Nanobody replacements against a bacterial four-helix bundle

A tyrosine in a loop, set between a basic pair of residues and an aspartate, marked one edge of the site on this target, a four-helix bundle protein from candidate phyla bacteria. The binder was a nanobody. All structures and binding effects below, however plausible, were computed and not measured.

Target sequence: MSNQIQNPNDSKGEPLVPYGASKKRYDLGERTAKFGEEIIEFCQSLPNMLVNRPLINQLVRAGTSIGANYMEADGAESKKDFQHKISIAKKESKETMHWLRMVAKANPAKQEKCRTLWKEAHEFTLIFSSILKKKK

Starting nanobody: QVQLVESGGGLVQAGGSLRLSCAASGFDIDDSYSAWYRQAPGKEREWVAAIIGEEDYTKYADSVKGRFTISRDNAKNTVYLQMNSLKPEDTAVYYCYVVAYGSYWGQGTQVTVSA

Co-folded model of the target and the binder:
């Protein structure tokens, strides 16, 4: 099951949880897409401060790239291409964790939301590592 | 040829237990993301549980937390869902979902919990 990136969801502020939040789909493609949407919404909520602008730019790019690279992996024509795209999605997940730490430092009032998003990005890192077969 | 074969569904009284199995062939299950989903009559398919990676990192939907346990036996290339304290609300077709090279769904196994 997949979700179109350009198609806005019909949810209005539902929590980011695997239960019912997307109302229809919970496969990995939908989960990573919803995460990107949550990152966008979170960045829109940040104060308009000079320090936030470069952080927002990086966080939006990295956070939305997770699902984009996963969707490319889903359409890969070889196992090598699949693994390459998954490795990029993993890298973007790790980078997203980093930018969430930076945003949390610059915006102490947003630390709880940063931690929630950080945990989801960390789960993506673990998921993609599992798919990539670390030691085997 | 990648295959996911689910088994273990059936009819059980409320309070009872079932263990679902998802046997994978054509790829190595420990190189994958594995999850269980379910779809009740007239409702949307919903996520139930997932198992990730080497450390058995597991996640559960709030509605099943404490009652269901997802696990994996890499030697048998199989993912399990142990369902305890079953309720009529757990009645659904249960689907195995695996992402490896490609993403795959099982055919589903019916679980019916009678009052």
């Amino acid at each position: 099951m997949s979700n179109q990136i350009q198609n806005p969801n019909d949810s209005k502020g539902e929590p980011l949880v695997p239960y019912g939040a997307s109302k229809k789909r919970y496969d990995l493609g939908e989960r990573t897409a919803k995460f990107g949407e949550e990152i966008i919404e979170f960045c829109q909520s940040l104060p308009n401060m000079l320090v936030n602008r470069p952080l927002i730019n990086q966080l939006v790019r990295a956070g939305t790239s997770i699902g984009a690279n996963y969707m490319e992996a889903d359409g890969a024509e070889s196992k090598k291409d699949f693994q390459h795209k998954i490795s990029i999605a993993k890298k973007e997940s790790k980078e997203t964790m980093h930018w969430l730490r930076m945003v949390a430092k610059a915006n102490p009032a947003k630390q709880e939301k940063c931690r929630t998003l950080w945990k989801e990005a960390h789960e993506f890192t673990l998921i993609f590592s599992s798919i990539l077969k670390k030691k085997k | 040829q990648v295959q996911l074969v689910e088994s273990g569904g059936g009819l059980v009284q409320a309070g009872g237990s079932l263990r679902l199995s998802c046997a994978a062939s054509g790829f190595d299950i420990d190189d994958s993301y594995s999850a269980w989903y379910r779809q009740a009559p007239g409702k949307e398919r919903e996520w139930v549980a997932a198992i990730i990676g080497e450390e058995d990192y597991t996640k559960y939907a709030d509605s099943v937390k404490g009652r269901f346990t997802i696990s994996r036996d890499n030697a048998k290339n199989t993912v399990y869902l142990q369902m305890n304290s079953l309720k009529p609300e757990d009645t659904a077709v249960y689907y195995c979902y695996v992402v490896a090279y490609g993403s795959y769904w099982g055919q589903g196994t019916q679980v019916t919990v009678s009052a």

Numbering ran sequentially along each chain, without an antibody scheme. At the start, the binder's framework Tyr37 lay against that loop tyrosine, Tyr26. CDR1 and CDR2 met the target's last helix, and CDR3 reached target Leu28, Tyr70, Asp74 and Phe82. Each candidate was made from the incumbent, the best design so far, and compared with it.

Candidate 1. Asp30 to Glu, in CDR1, gave a variant predicted to bind more strongly. The aspartate had only grazed target Ser130, whereas the glutamate formed a salt bridge with target Lys136, probably helped by its extra carbon of reach. Binder Tyr97 also gained packing on target Leu28, while Ser32 lost one hydrogen bond to target Ser130. This became the incumbent.

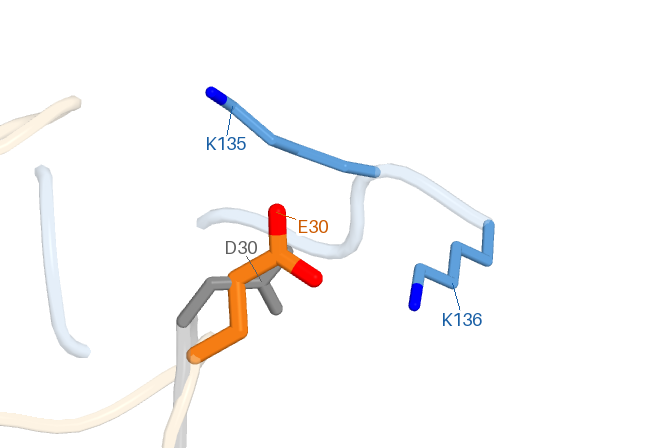
Asp30 to Glu beside Lys135 and Lys136, with the old side chain gray, the new one orange and target residues blue. The close-ups each come from a single predicted structure, whose polar contacts are dashed; the discussion ignores those that don't recur across predictions.

Candidate 2. Introducing Ile29 to Val in CDR1, with Ile52 to Val and Asp56 to Gly in CDR2, sharply lowered predicted affinity. No reliable binding pose emerged. Of the three, only Ile52 had made steady contacts, resting on target Leu126 and Ile127. Shortening it may have loosened that hydrophobic patch, though its effect was not isolated.

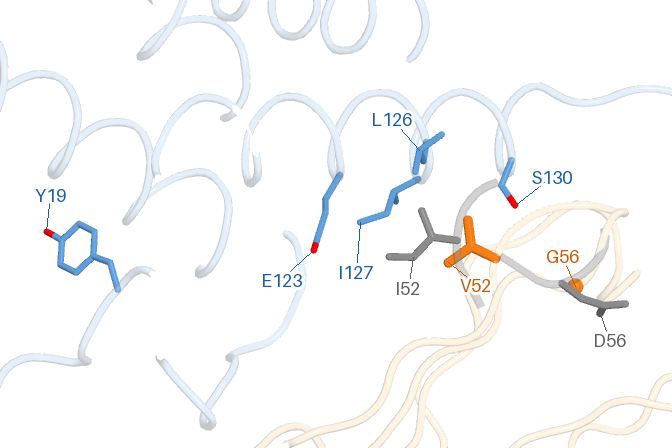
Ile52 to Val and Asp56 to Gly, with target Glu123, Leu126, Ile127 and Ser130.

Candidate 3. For Ser32 to Leu, in CDR1, expected binding was far weaker. The serine had shared a main-chain hydrogen bond with target Ser130. The leucine instead leaned on target Lys134, and the binder shifted. New hydrogen bonds appeared, but binder Tyr33, Gly53 and Val99 lost contacts with target Ile131, Ser130 and Tyr70, respectively. The larger side chain apparently prevented close seating.

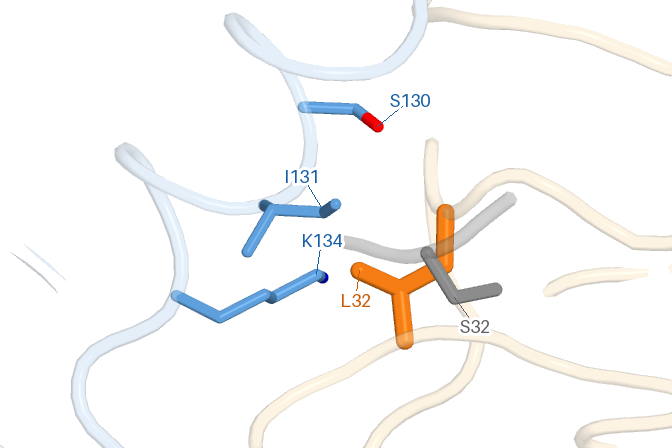
Ser32 to Leu, with target Ser130, Ile131 and Lys134.

Candidate 4. The variant combining Lys59 to Gly in CDR2 with Val99 to Ile and Gly102 to Thr in CDR3 was modelled as a badly compromised binder. Its placement was uncertain. Glycine could not keep the lysine's salt bridge to target Glu123. The other replacements added bulk where Val99 had nestled against target Leu28, Tyr70 and Ile131 and Gly102 had skimmed Phe82. Any could have contributed.

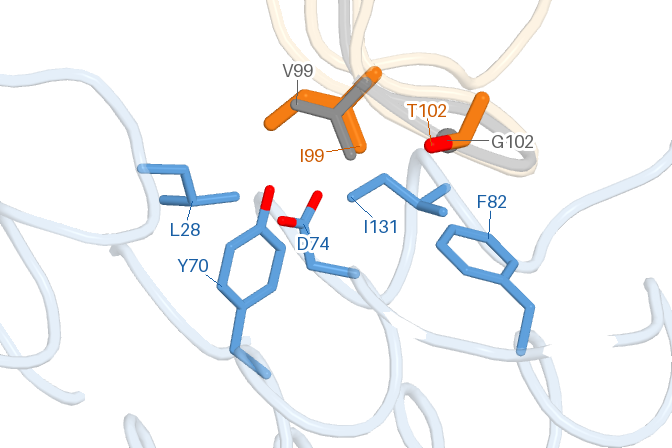
Val99 to Ile and Gly102 to Thr, with target Leu28, Tyr70, Phe82 and Ile131.

Candidate 5. Relative to the incumbent, Ser103 to Asp, in CDR3, made a poorer predicted binder. The serine had hydrogen-bonded to target Asp74. Its replacement put a negative charge near both that residue and target Asp27, probably trading a favorable bond for repulsion.

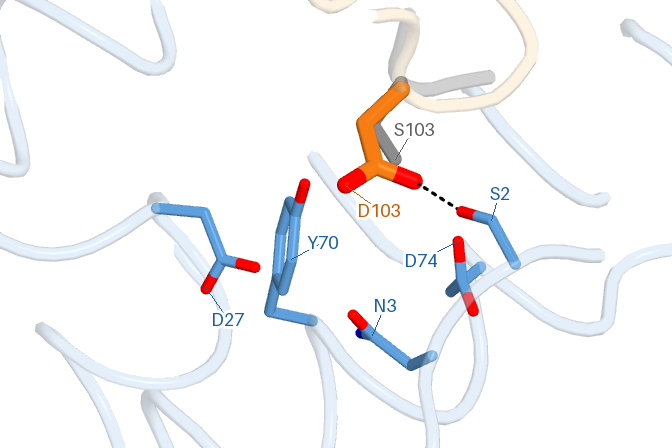
Ser103 to Asp, with target Asp27, Tyr70 and Asp74.

Candidate 6. Tyr97 to Phe, in CDR3, had a strongly unfavorable computed effect on binding. The tyrosine had packed against target Asp27 and Leu28 and hydrogen-bonded to the Leu28 backbone. Phenylalanine kept the ring but yielded no dependable pose, suggesting that the hydroxyl helped anchor the binder.

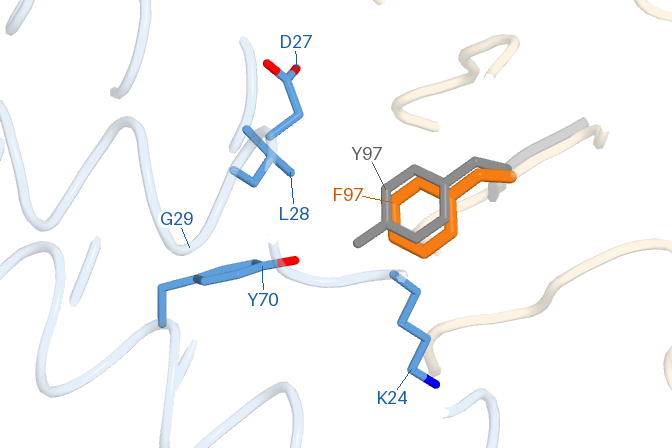
Tyr97 to Phe, with target Asp27, Leu28 and Gly29.

Candidate 7. The Ser34 to Pro variant, in CDR1, was predicted to bind more strongly. Neither residue touched the target steadily, so contacts did not explain the gain. Proline restricts the backbone and may have steadied neighboring Ser32 and Tyr33. This became the incumbent, retaining Glu30.

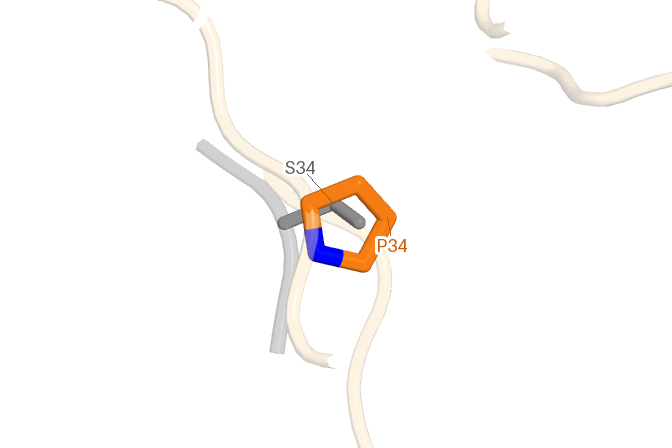
Ser34 to Pro, with no target residue close enough to be drawn.

Candidate 8. Introducing Ala100 to Val into CDR3 greatly reduced modelled affinity. Both residues only brushed target Phe82 and Ile131, but the pose moved. Binder Ser103 gained a hydrogen bond to target Tyr70, while Ile52 lost its packing on target Leu126 and Gly53 lost its bonds to Leu126 and Ser130. Extra bulk in CDR3 seemed to pull CDR2 off its helix.

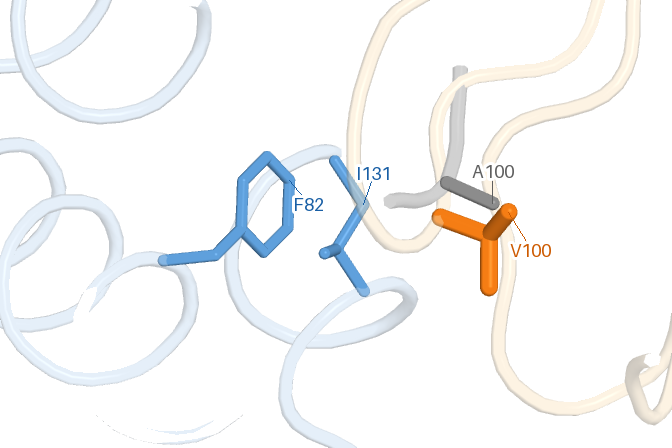
Ala100 to Val, with target Phe82 and Ile131.

Candidate 9. With Tyr57 to Arg, in CDR2, expected binding was much weaker. The tyrosine had no steady target contact in the incumbent, and the variant could not be placed with confidence. Added positive charge may have been unwelcome near the target's lysine-rich end, but the contacts offered no explanation.

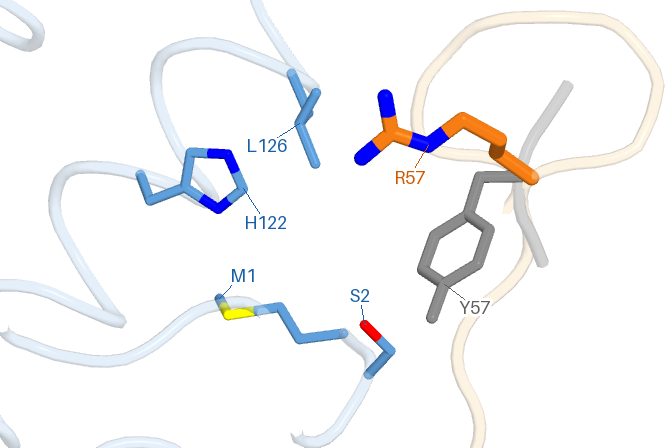
Tyr57 to Arg, with target Met1, Ser2, His122 and Leu126.

Candidate 10. The Glu54 to Asp variant, in CDR2, behaved in the model as a severely compromised binder. The glutamate had only lightly touched target Ser129 and Lys133, yet shortening it left no credible pose. Lost reach toward the lysine or an altered loop shape was possible, though such faint contacts established neither.

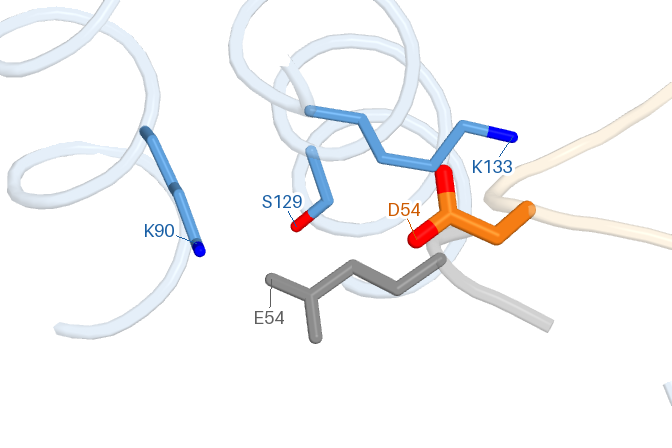
Glu54 to Asp, with target Lys90, Ser129 and Lys133.

Candidate 11. Together, Ile29 to Val in CDR1 and Asp56 to Gly and Tyr57 to Leu in CDR2 made a better predicted binder. None of the new residues held a steady target contact, and a salt bridge that Asp56 had by then formed with target Lys133 disappeared. Elsewhere, binder Glu30 gained a backbone hydrogen bond to target Lys134, Glu54 packed on that lysine, and Tyr101 exchanged target Ser78 for Gln83.

The benefit seemed indirect and could not be assigned to one replacement. Val29 and Gly56 had also appeared in candidate 2, which cast suspicion on Ile52 to Val there, although the backgrounds differed. All three replacements joined Glu30 and Pro34 in the new incumbent.

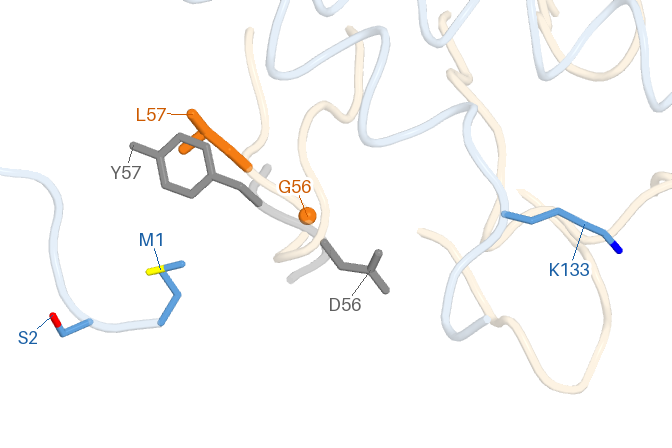
Tyr57 to Leu and Asp56 to Gly, with target Met1, Ser2 and Lys133.

Candidate 12. The computed effect of Tyr97 to Lys, in CDR3, was highly unfavorable. Lysine might have paired with target Asp27, but no trustworthy pose resulted. Taken with the phenylalanine variant, this suggested that target Asp27 and Leu28 needed both the ring's packing and the hydroxyl's backbone bond.

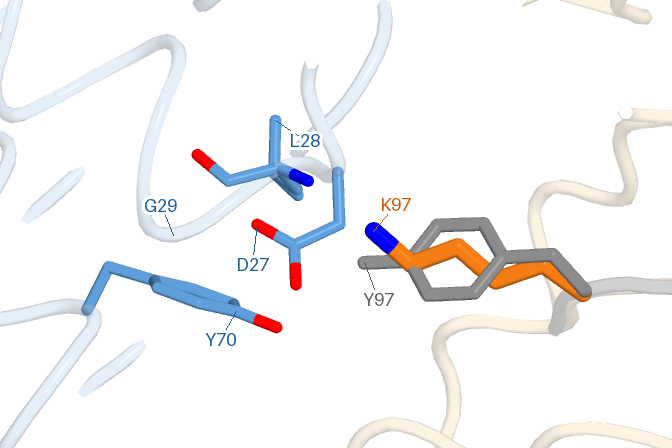
Tyr97 to Lys, with target Asp27, Leu28 and Tyr70.

Candidate 13. The variant carrying Asp31 to Thr in CDR1, with Tyr97 to His and Gly102 to Lys in CDR3, was predicted to bind far more weakly. It found no settled pose. Asp31 had packed on target Lys133 and held Lys134 through a salt bridge and a bond to its backbone. Threonine removed that charge, histidine lacked tyrosine's reach, and lysine added bulk near target Asp74 and Phe82. Their effects could not be separated.

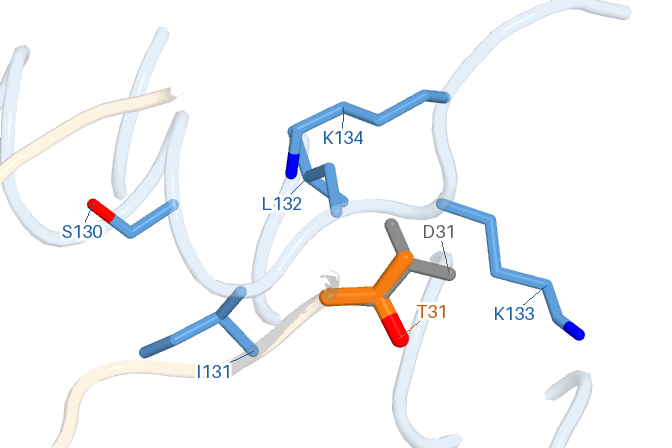
Asp31 to Thr, with target Ser130, Lys133 and Lys134.

Candidate 14. Introducing Ser103 to Met into CDR3 cut predicted affinity steeply. The serine had bonded to target Asp74 through both backbone and side chain. Methionine was larger and had no hydroxyl to offer the carboxylate, which plausibly explained why no convincing complex formed.

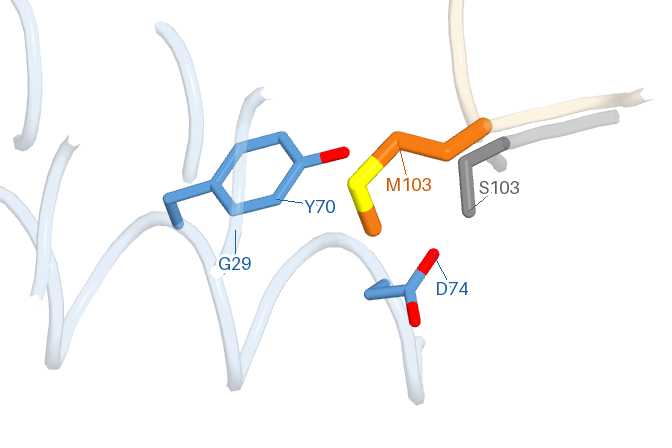
Ser103 to Met, with target Gly29, Tyr70 and Asp74.

Candidate 15. For Ser103 to Gly, expected binding was far weaker than the incumbent's. The pose was again unresolved. Glycine could not have crowded the site, so size alone did not account for the losses at this position. The missing side-chain bond to target Asp74 was the likelier common cause, perhaps compounded here by a floppier loop.

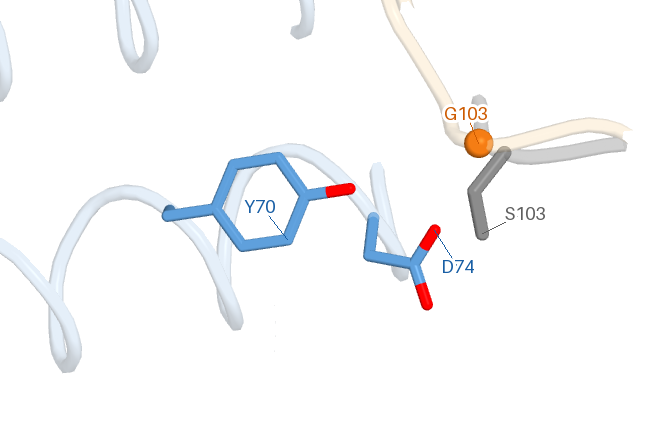
Ser103 to Gly, with target Tyr70 and Asp74.

Candidate 16. The combination of Gly53 to Ser in CDR2 with Tyr101 to Leu and Ser103 to Gln in CDR3 was modelled as a heavily compromised binder. No firm pose was found. Gly53 had made backbone bonds to target Leu126 and Ser130, probably leaving little room for a side chain. Leucine removed the ring lying on target Lys79, Phe82 and Gln83, and glutamine may have been too long to copy serine's bond to Asp74. No single cause was isolated.

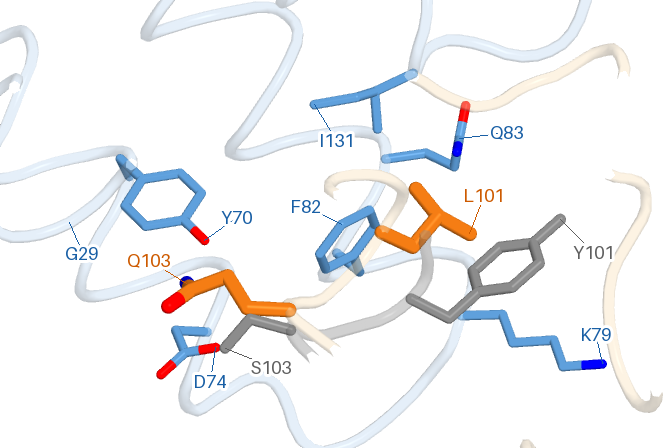
Ser103 to Gln and Tyr101 to Leu, with target Asp74, Lys79, Phe82 and Gln83.

Candidate 17. Relative to the incumbent, Gly53 to Asp in CDR2, with Ala100 to Leu and Gly102 to Asp in CDR3, made a far poorer predicted binder. Its position on the target was undetermined. All three enlarged small residues: Gly53 had bonded to the last helix, Ala100 had grazed target Phe82, and Gly102 had bordered Phe82 and Asp74. Crowding and repulsion from Asp74 were both plausible, with no way to apportion blame.

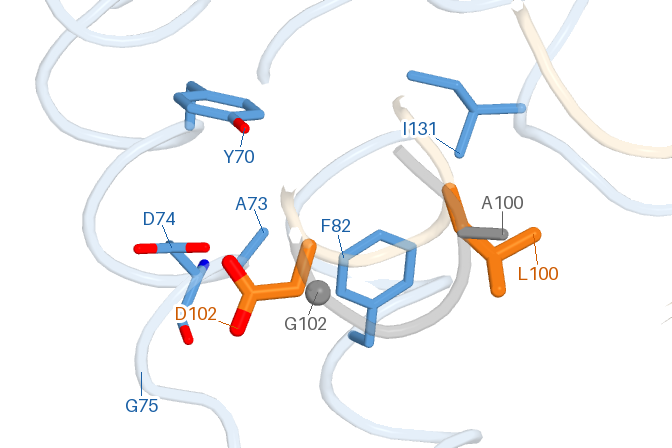
Gly102 to Asp and Ala100 to Leu, with target Asp74, Phe82 and Ile131.

The best design overall was candidate 11, carrying Ile29 to Val, Asp30 to Glu, Ser34 to Pro, Asp56 to Gly and Tyr57 to Leu. It was predicted to bind far better than the starting nanobody, with a confidently modelled interface.

Final nanobody: QVQLVESGGGLVQAGGSLRLSCAASGFDVEDSYPAWYRQAPGKEREWVAAIIGEEGLTKYADSVKGRFTISRDNAKNTVYLQMNSLKPEDTAVYYCYVVAYGSYWGQGTQVTVSA

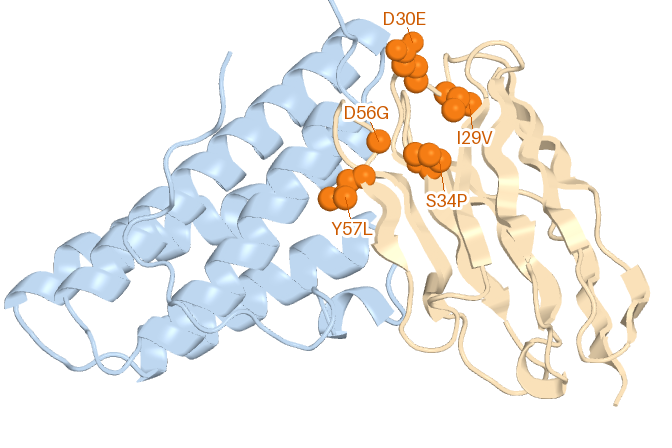
The final complex, with the target pale blue, the binder pale orange and side chains that differ from the start as orange spheres.

The predictions favored keeping the central contacts and varying their surroundings. The clearest needs were binder Tyr97, with ring and hydroxyl against target Asp27 and Leu28, and Ser103, a small neutral hydrogen-bond donor for target Asp74. Hydrophobic binder residues Tyr33, Ile52 and Val99 covered target Leu126, Ile127 and Ile131, while Tyr101 lay on target Phe82. Framework Tyr37, Glu44 and Trp47 held target Lys24 to Tyr26. These packing and framework positions were never tested singly.

Around the edge, the models favored acidic binder residues at 30, 31 and 54 facing the target's terminal lysines, and retained Lys59 opposite target Glu123. They favored small residues at binder positions 32 and 100 and, on evidence from combined replacements only, at 53 and 102. The changes to avoid were added bulk at those positions, negative charge near target Asp27 and Asp74, arginine at binder position 57, and shortening of binder Glu54.